The target is a CAT RNA binding domain-containing protein from Corynebacterium.

Target sequence: MKIVRVLNNNVVLATRDDGGEVVLTGWGLGFGKKAGQPVDKSKVKQVFVPEHGRNVDNMGSLLASLDLDYVDLATNLVDGVAGALIPHPESATVIALADHIQMSIKGRA

Starting nanobody, numbered sequentially along the chain: QVQLVESGGSLVQPGGSLRLSCAASGRTSSIVIMGWFRQAPGKEREFVAAINVVLDIPNYADSAKGRFTLSRDNTKNTVYLQMNSLKPDDTAVYYCAAMRFLLSSYRPGLFDYWGQGTQVTVSS

Modelled complex:
């Protein structure tokens, strides 16, 4: 798995071995990294698979604007018992929940 | 839009071995987790083993650790479950399942795609 673009210290765009693109998040995942370098899989906390590839840049930009703690909180909510209310979760589900939580707590600037 | 087809279920003696296969077709690039559940008569489906197909990281239920091994063939979108030291308690219908996001609870309700199941029977 190889880095296509570093979006910030915690968010990278990468290519899978099958050529598909994914957005990866994790503490320090992008720090000191450049395009073409291998992903440090030990630092990956979450994998976000875009639909249709057309949304990978928009998804990456949105994830890069989110505090990783809210991404983690959203993931834990979906993973936990309360997540039973969210049928068929996918990347967009967690991203939207994380964005909503962040907006509700930090407010609008 | 993903179809999962299991194969390899059979009758085996206690202590025997069996390899199950699950082939995925359709929009397989959307899959993050592929794995196996099993359901014995009168019981709920229970998690056996799953693999993150993006990171190649497996996870096993306590009942499977040390006896079962996941592997996969990236070129064929196929996951294998090698089952060794089989016991009568392993008798069940084994289901392949897949989900589109990386989660760790492995509840059946998180999995979007299911196969039809393959019967494994461990008996003398």
């Amino acid at each position: 798995m190889k880095i296509v673009r570093v979006l910030n210290n915690n968010v990278v765009l990468a290519t899978r071995d099958d050529g598909g693109e994914v957005v990866l998040t994790g503490w320090g995942l992008g720090f000191g990294k450049k395009a073409g370098q291998p992903v440090d899989k030990s630092k990956v906390k979450q994998v976000f698979v875009p639909e249709h590839g057309r949304n990978v840049d928009n998804m990456g930009s949105l994830l890069a604007s989110l505090d990783l703690d809210y991404v983690d909180l959203a993931t834990n909510l979906v993973d936990g018992v309360a997540g039973a209310l969210i049928p068929h979760p996918e990347s967009a589900t967690v991203i939207a929940l994380a964005d909503h939580i962040q907006m509700s707590i930090k407010g609008r600037a | 839009q993903v179809q999962l087809v299991e194969s390899g279920g059979s009758l085996v003696q206690p202590g025997g071995s069996l390899r199950l296969s699950c082939a995925a077709s359709g929009r397989t690039s959307s899959i993050v987790i592929m794995g196996w559940f099993r359901q014995a008569p009168g019981k709920e489906r229970e998690f056996v083993a799953a693999i993150n197909v993006v990171l190649d990281i497996p996870n096993y239920a306590d009942s499977a650790k040390g006896r079962f091994t996941l592997s996969r063939d990236n070129t064929k979108n196929t996951v294998y479950l090698q089952m060794n030291s089989l016991k009568p308690d392993d008798t069940a219908v084994y289901y392949c399942a897949a989900m589109r996001f990386l989660l760790s609870s492995y509840r059946p309700g998180l999995f979007d795609y299911w196969g039809q199941g393959t019967q494994v029977t461990v008996s003398s």

Every structure and outcome here is a computational prediction, and none has been confirmed by experiment.

Problem: In the binder, Val54 of CDR2 rests against the target's Arg16 and Val47, and Phe101 of CDR3 lies among its Gln46, Phe48, Glu90, Ser91 and Val94. What does mutating valine 54 to isoleucine and phenylalanine 101 to arginine do to predicted affinity?

Solution: It lowers it, and the starting sequence remains the working design. The candidate has no reliable placement on the target. Arginine may suit a partly hydrophobic site poorly, but either mutation could be responsible.

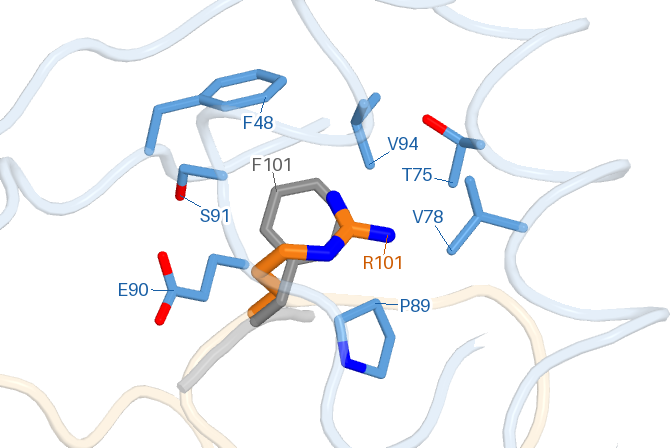
Phenylalanine 101 to arginine near target Phe48, Glu90 and Val94, with the old side chain gray, the new one orange and target residues blue. Each close-up shows one of several predicted models, with close polar atoms joined by dashes; only those that persist from model to model count as bonds in the text.

Problem: Binder Leu55 contacts target Val44 and Val47, while binder Asp112 hydrogen-bonds to target His88. With leucine 55 to isoleucine and aspartate 112 to threonine, is the candidate predicted to retain less affinity than the working design?

Solution: No, it holds more, and becomes the working design. Ile55 meets target Lys41 and Val44, Thr112 only grazes His88, and binder Asp56 gains a salt bridge to Lys41. CDR2 may sit more favorably, though neither mutation can take sole credit.

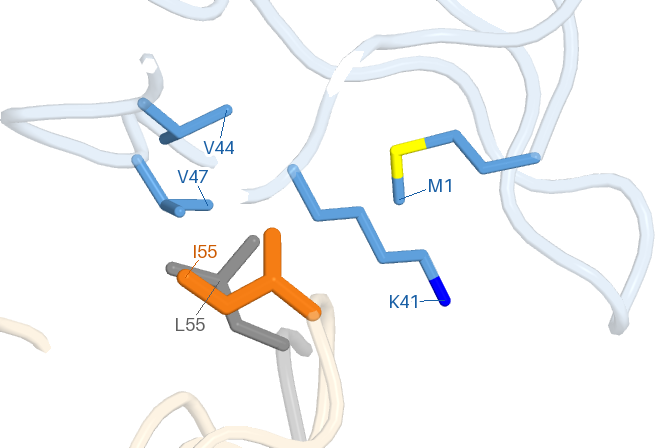
Leucine 55 to isoleucine, with target Lys41, Val44 and Val47.

Problem: Binder Ser29, in CDR1, makes a backbone hydrogen bond to target Arg16, and Ile55 leans on the target's Lys41 and Val44. Do serine 29 to alanine and isoleucine 55 to threonine give tighter predicted binding?

Solution: No, it is weaker, and both are dropped. Ala29 preserves the backbone bond, while Thr55 keeps Val44 but loses Lys41. A smaller, more polar residue may cover this patch less well, though its effect is not isolated.

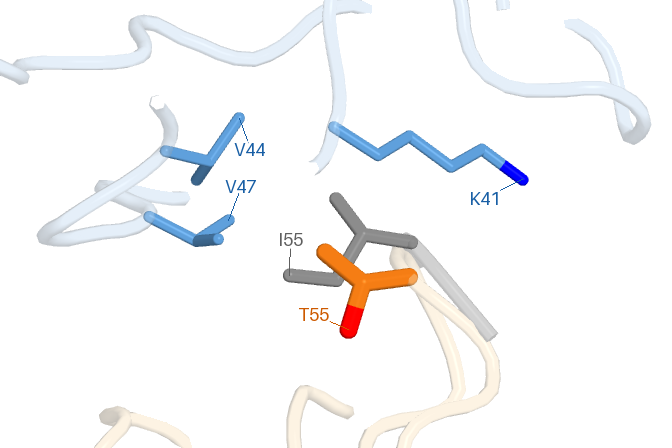
Isoleucine 55 to threonine, with target Lys41, Val44 and Val47.

Problem: Binder Asn52 brushes target Val47, and binder Leu110 touches target Ala82 and Pro89. Do asparagine 52 to valine and leucine 110 to tyrosine make a weaker binder in the prediction?

Solution: Yes, weaker, so the working design stands. Val52 has no lasting target contact. Tyr110 hydrogen-bonds to the target backbone at Val78 and Asp79, but binder Arg107 loses its own bond to Asp79. The new bonds may come at the expense of existing ones.

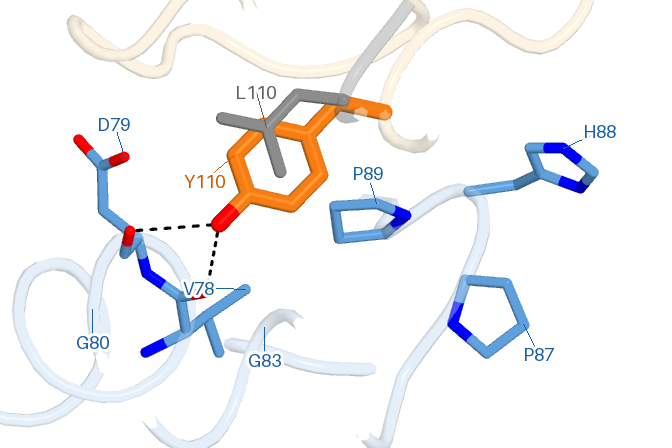
Leucine 110 to tyrosine, with target Val78, Asp79, Gly83 and Pro89.

Problem: Binder Val54 now sits against target Met1, Arg16 and Val47. What does valine 54 to isoleucine, on its own, do to predicted affinity?

Solution: It lowers it sharply and is discarded. Ile54 touches the same residues, but the salt bridge from binder Asp56 to target Lys41 disappears, as do binder Leu103's contacts with target Thr75 and Val78. The extra carbon may shift the binder in a tight site. The first candidate's loss therefore cannot simply be blamed on arginine.

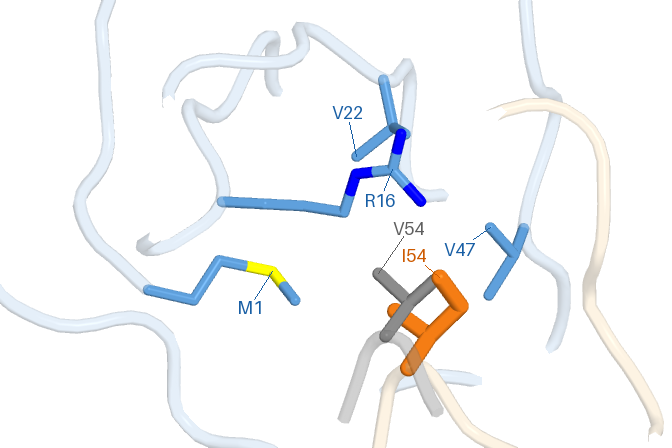
Valine 54 to isoleucine, with target Met1, Arg16, Val22 and Val47.

Problem: Binder Ile55 contacts target Lys41 and Val44, and binder Phe111 skims target His88. With isoleucine 55 to leucine and phenylalanine 111 to histidine, is the candidate expected to retain less affinity?

Solution: No, it retains about the same, and the working design stays. The binder shifts: Leu55 adds target Met1 and Val47, and His111 reaches target Val78, Pro89 and the Gly83 backbone. Binder Asp56 loses its salt bridge, however, so gains and losses may cancel.

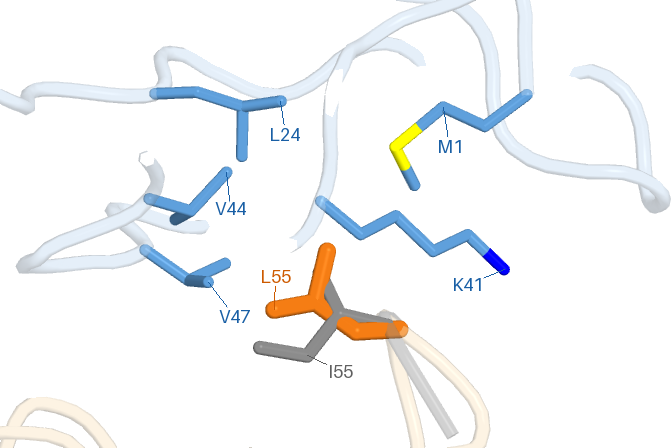
Isoleucine 55 to leucine, with target Met1, Lys41, Val44 and Val47.

Problem: Binder Leu102 makes a backbone hydrogen bond to target Gln46, and binder Gly109 lightly touches target Pro87 and His88. Do leucine 102 to aspartate and glycine 109 to glutamate give tighter modelled binding?

Solution: Yes, and both enter the working design. The new acidic residues make only glancing contacts, while binder Arg100 and Thr112 settle against target Glu90 and His88, respectively. Asp102 lies near target Lys45, so charge attraction may help, but the contacts do not clearly explain the gain.

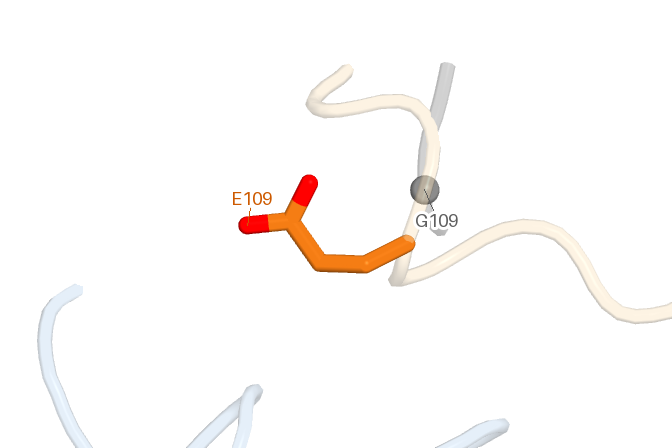
Glycine 109 to glutamate, with no target residue close enough to be drawn.

Problem: In CDR1, binder Arg27 lies against target His52, and Ser30 grazes the target's Val49. Do arginine 27 to methionine and serine 30 to glutamate make a weaker binder in the model?

Solution: Yes, weaker, and neither is kept. Met27 still touches His52, and Glu30 only brushes Val49 and His52. Removing a positive charge and adding a negative one near target Glu51 is plausibly unfavorable.

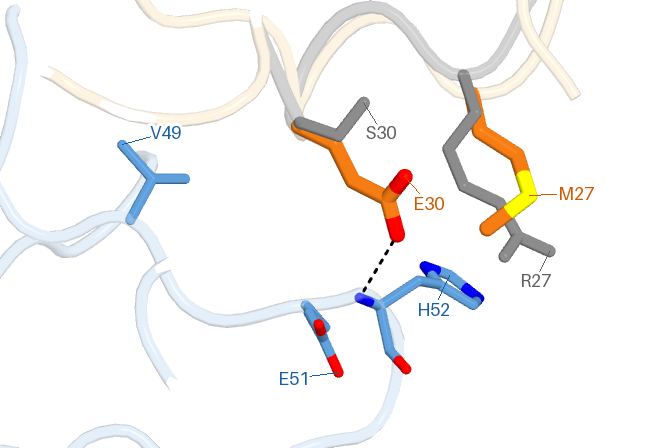
Serine 30 to glutamate and arginine 27 to methionine, with target Val49, Glu51 and His52.

Problem: Binder Val54 still meets target Met1, Arg16 and Val47. What does valine 54 to proline do to predicted affinity?

Solution: It lowers it, so valine stays. Pro54 loses Met1, and binder Ser104 loses its backbone bond to target Asp79. Since isoleucine also fares worse, this site seems to need valine's particular shape.

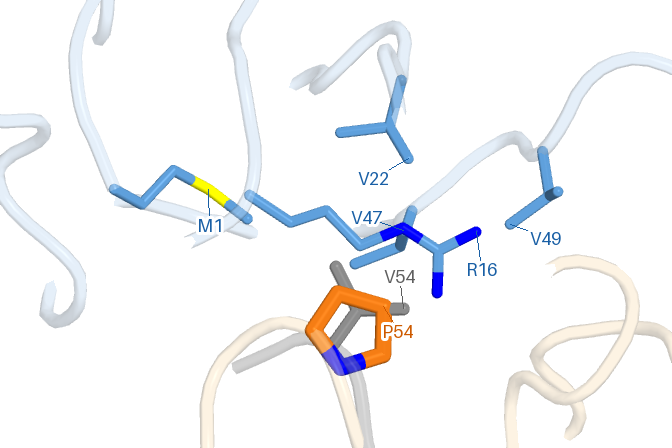
Valine 54 to proline, with target Met1, Arg16 and Val47.

Problem: Binder Asp102 lightly touches target Lys45, Gln46 and Thr75, while binder Ser104 hydrogen-bonds to target Asp79 through both backbone and side chain. With aspartate 102 to threonine and serine 104 to glycine, is less affinity predicted to remain?

Solution: Yes, less remains, and the pair is dropped. Thr102 hydrogen-bonds to target Gln46 and Val47, but Gly104 keeps only the backbone bond to Asp79. Losing the hydroxyl is a plausible cost, as is losing the charge at 102.

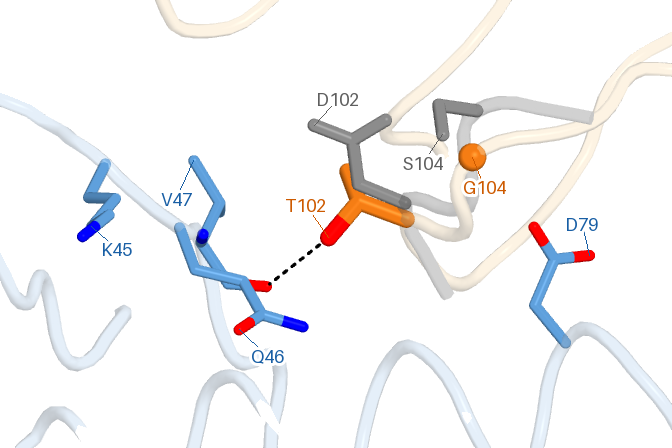
Aspartate 102 to threonine and serine 104 to glycine, with target Lys45, Gln46, Val47 and Asp79.

Problem: Binder Ile55 rests on target Val44. Does isoleucine 55 to tryptophan give tighter predicted binding?

Solution: No, it is far weaker, and isoleucine stays. The model finds no dependable arrangement of the complex. The indole is probably too bulky for a site that accommodates isoleucine or leucine.

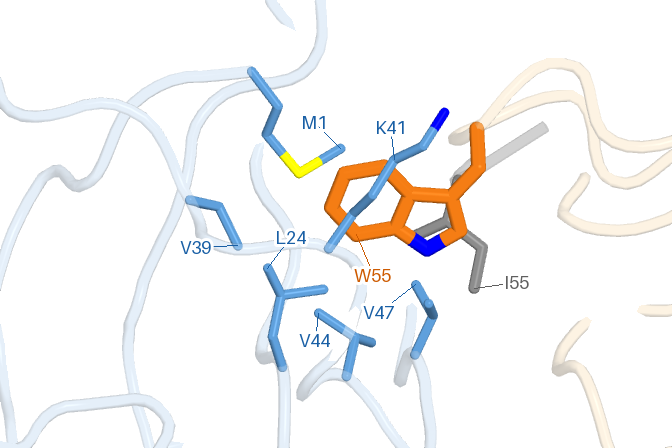
Isoleucine 55 to tryptophan, with target Met1, Lys41, Val44 and Val47.

Problem: Binder Asn52 makes only faint contact with target Val47. Is asparagine 52 to tyrosine expected to make a weaker binder?

Solution: Yes, much weaker, and it is discarded. Again the binder cannot be placed with confidence. The candidate carrying valine here also lost ground, so asparagine may help shape CDR2. Faint contact need not mean spare room.

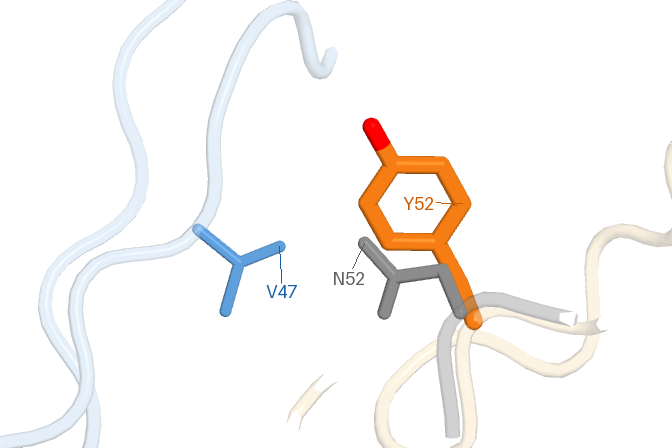
Asparagine 52 to tyrosine, with target Val47.

Problem: Binder Ser104 holds target Asp79 through backbone and side-chain hydrogen bonds. What does serine 104 to threonine do to predicted affinity?

Solution: It leaves it essentially unchanged, and serine is retained. Thr104 makes both bonds, which suggests that the hydroxyl matters and the added methyl is merely tolerated.

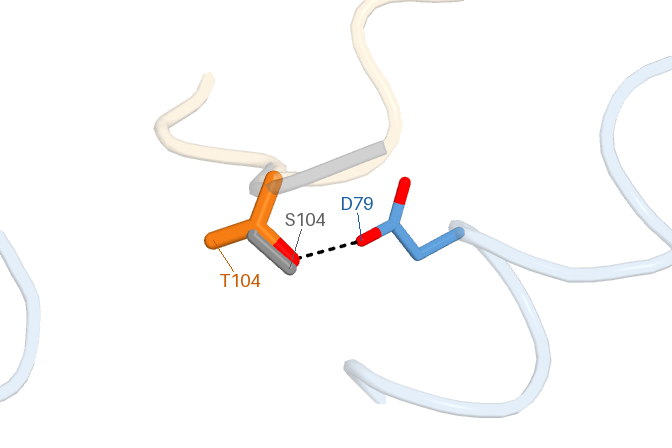
Serine 104 to threonine, with target Asp79.

Problem: Binder Ser30 just reaches target Val49. With serine 30 to valine, is the candidate predicted to retain less affinity?

Solution: No, it holds much more, and becomes the working design. Val30 lies against target Glu51, while binder Asp102 gains a backbone bond to target Gln46 and binder Leu103 gains contact with target Val78. Valine probably covers the nonpolar stem of Glu51 without the repulsion that a glutamate would bring.

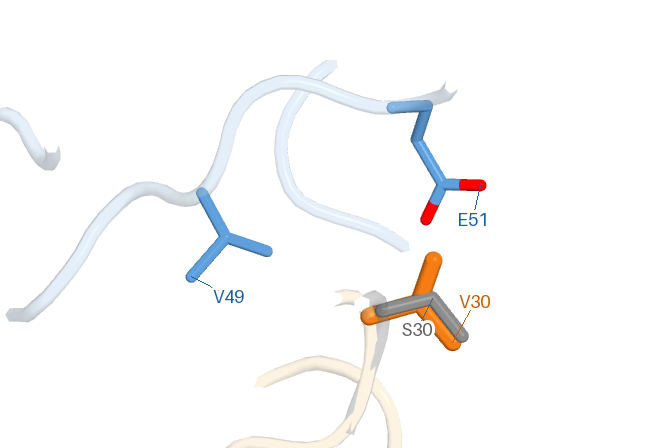
Serine 30 to valine, with target Val49 and Glu51.

Problem: Binder Arg100 forms salt bridges with target Glu51 and Glu90. Does arginine 100 to histidine give tighter computed binding?

Solution: No, it is essentially unchanged, and arginine stays. His100 hydrogen-bonds to Glu51 and touches both glutamates. A polar ring can apparently stand in for the salt bridges, perhaps helped by a new backbone bond from binder Phe111 to target His88.

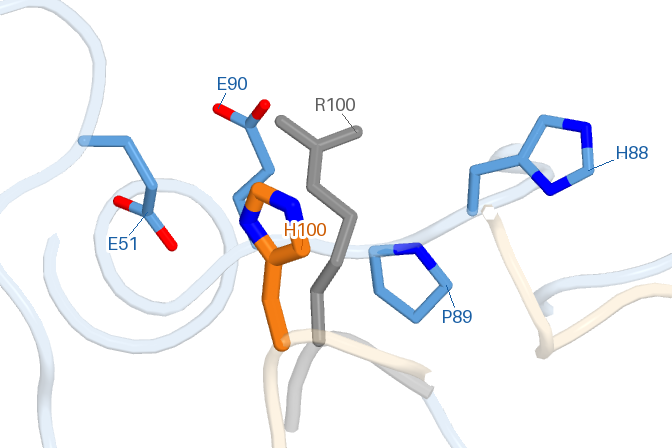
Arginine 100 to histidine, with target Glu51 and Glu90.

Problem: Binder Val53 has only slight contact with target Arg16. Does valine 53 to proline make a weaker binder in the prediction?

Solution: Yes, far weaker, so it is set aside. Pro53 has no persistent target contact, binder Val30 leaves target Glu51, and binder Asp102 loses its bond to target Gln46. Such distant losses suggest that valine helps hold the loops in position.

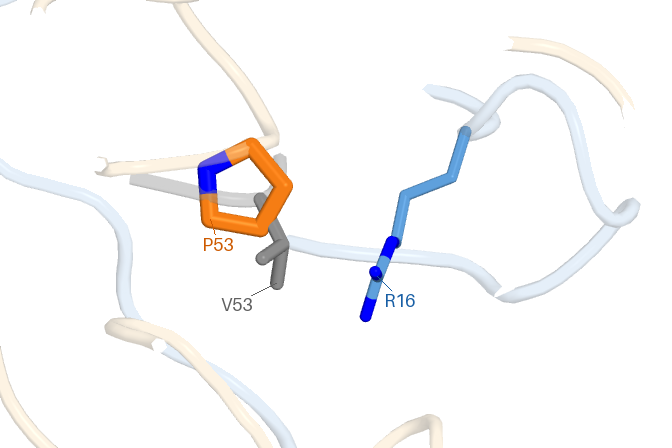
Valine 53 to proline, with target Arg16.

Problem: Binder Phe101 nestles among target Gln46, Phe48, Glu90, Ser91 and Val94, and binder Arg107 hydrogen-bonds to the backbone of target Asp79. What do phenylalanine 101 to asparagine and arginine 107 to glycine do to predicted affinity?

Solution: They lower it greatly, and both are dropped. Asn101 hydrogen-bonds to target Pro89 and Ser91 but gives up Gln46, Phe48 and Val94, and Gly107 makes no stable contact. Polar bonds probably cannot replace the ring's hydrophobic burial, although losing Arg107 may contribute.

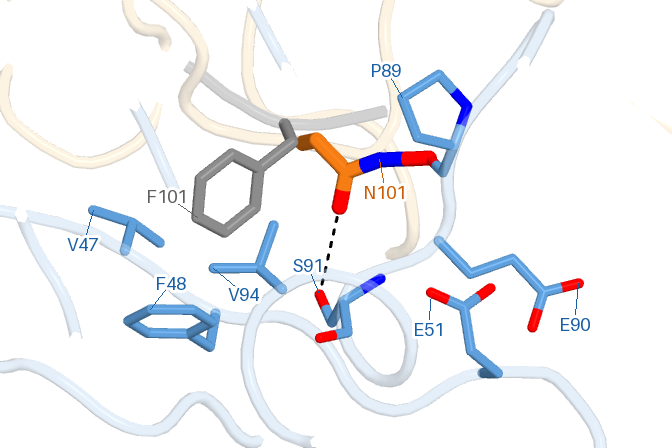
Phenylalanine 101 to asparagine, with target Phe48, Pro89, Ser91 and Val94.

Problem: Binder Arg27 now only skims target His52, and binder Ser104 keeps its hydrogen bonds to target Asp79. With arginine 27 to tyrosine and serine 104 to arginine, is less affinity expected to remain?

Solution: Yes, less remains, and the working design stands. Tyr27 leans on His52. Arg104 abandons Asp79 for the target's Thr75, Asn76 and a salt bridge with Asp72, which brings it near the like charge of Lys45. This fits a preference for a small hydroxyl residue at 104, though the two mutations are not separated.

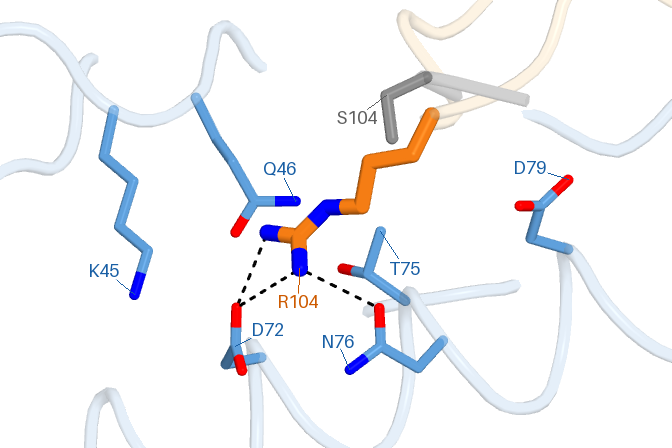
Serine 104 to arginine, with target Lys45, Asp72, Asn76 and Asp79.

Problem: Binder Val53 sits at the fringe of target Arg16. Does valine 53 to alanine give tighter predicted binding?

Solution: No, it is far weaker, and valine stays. Ala53 still grazes Arg16, but binder Leu103 loses target Val78 and Pro89. As with proline, local contacts do not explain the drop, which suggests a structural role for valine.

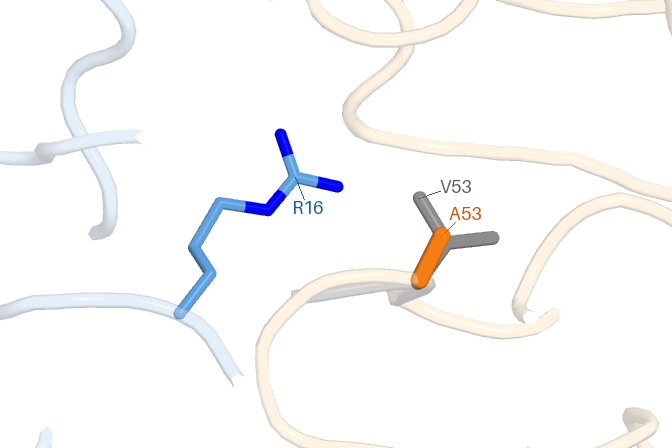
Valine 53 to alanine, with target Arg16.

The best design overall carries serine 30 to valine, leucine 55 to isoleucine, leucine 102 to aspartate, glycine 109 to glutamate and aspartate 112 to threonine. It is predicted to bind far better than the starting nanobody, with a confidently modelled interface.

Final sequence: QVQLVESGGSLVQPGGSLRLSCAASGRTSVIVIMGWFRQAPGKEREFVAAINVVIDIPNYADSAKGRFTLSRDNTKNTVYLQMNSLKPDDTAVYYCAAMRFDLSSYRPELFTYWGQGTQVTVSS

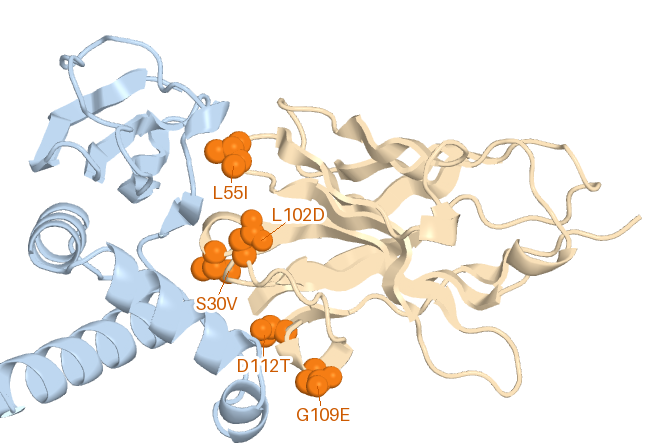
The final complex, with the target pale blue, the binder pale orange and side chains that differ from the start as orange spheres.

What does this target want from a binder? In CDR3, the predictions favor an aromatic ring at 101 against target Phe48 and Val94, and a small hydroxyl residue at 104, serine or threonine, for target Asp79. Binder Ser105 and Arg107 also bond to Asp79, with Leu103 supplying nonpolar contact alongside. Position 100 accepts arginine or histidine facing target Glu51 and Glu90. Asp102, Glu109 and Thr112 belong to favored pairs of mutations, so their individual value is unknown.

In CDR1, the clearest predicted gain is a compact nonpolar valine at 30 beside target Glu51. In CDR2, the predictions favor keeping Asn52, Val53 and Val54, with a medium aliphatic residue at 55 against target Val44 and Asp56 paired with target Lys41.

They disfavor bulky rings at binder positions 52 and 55, proline at 53 or 54, and even modest size changes at those two valines. Less certainly, they count against an acid at 30, a polar residue at 101 and loss of the hydroxyl at 104.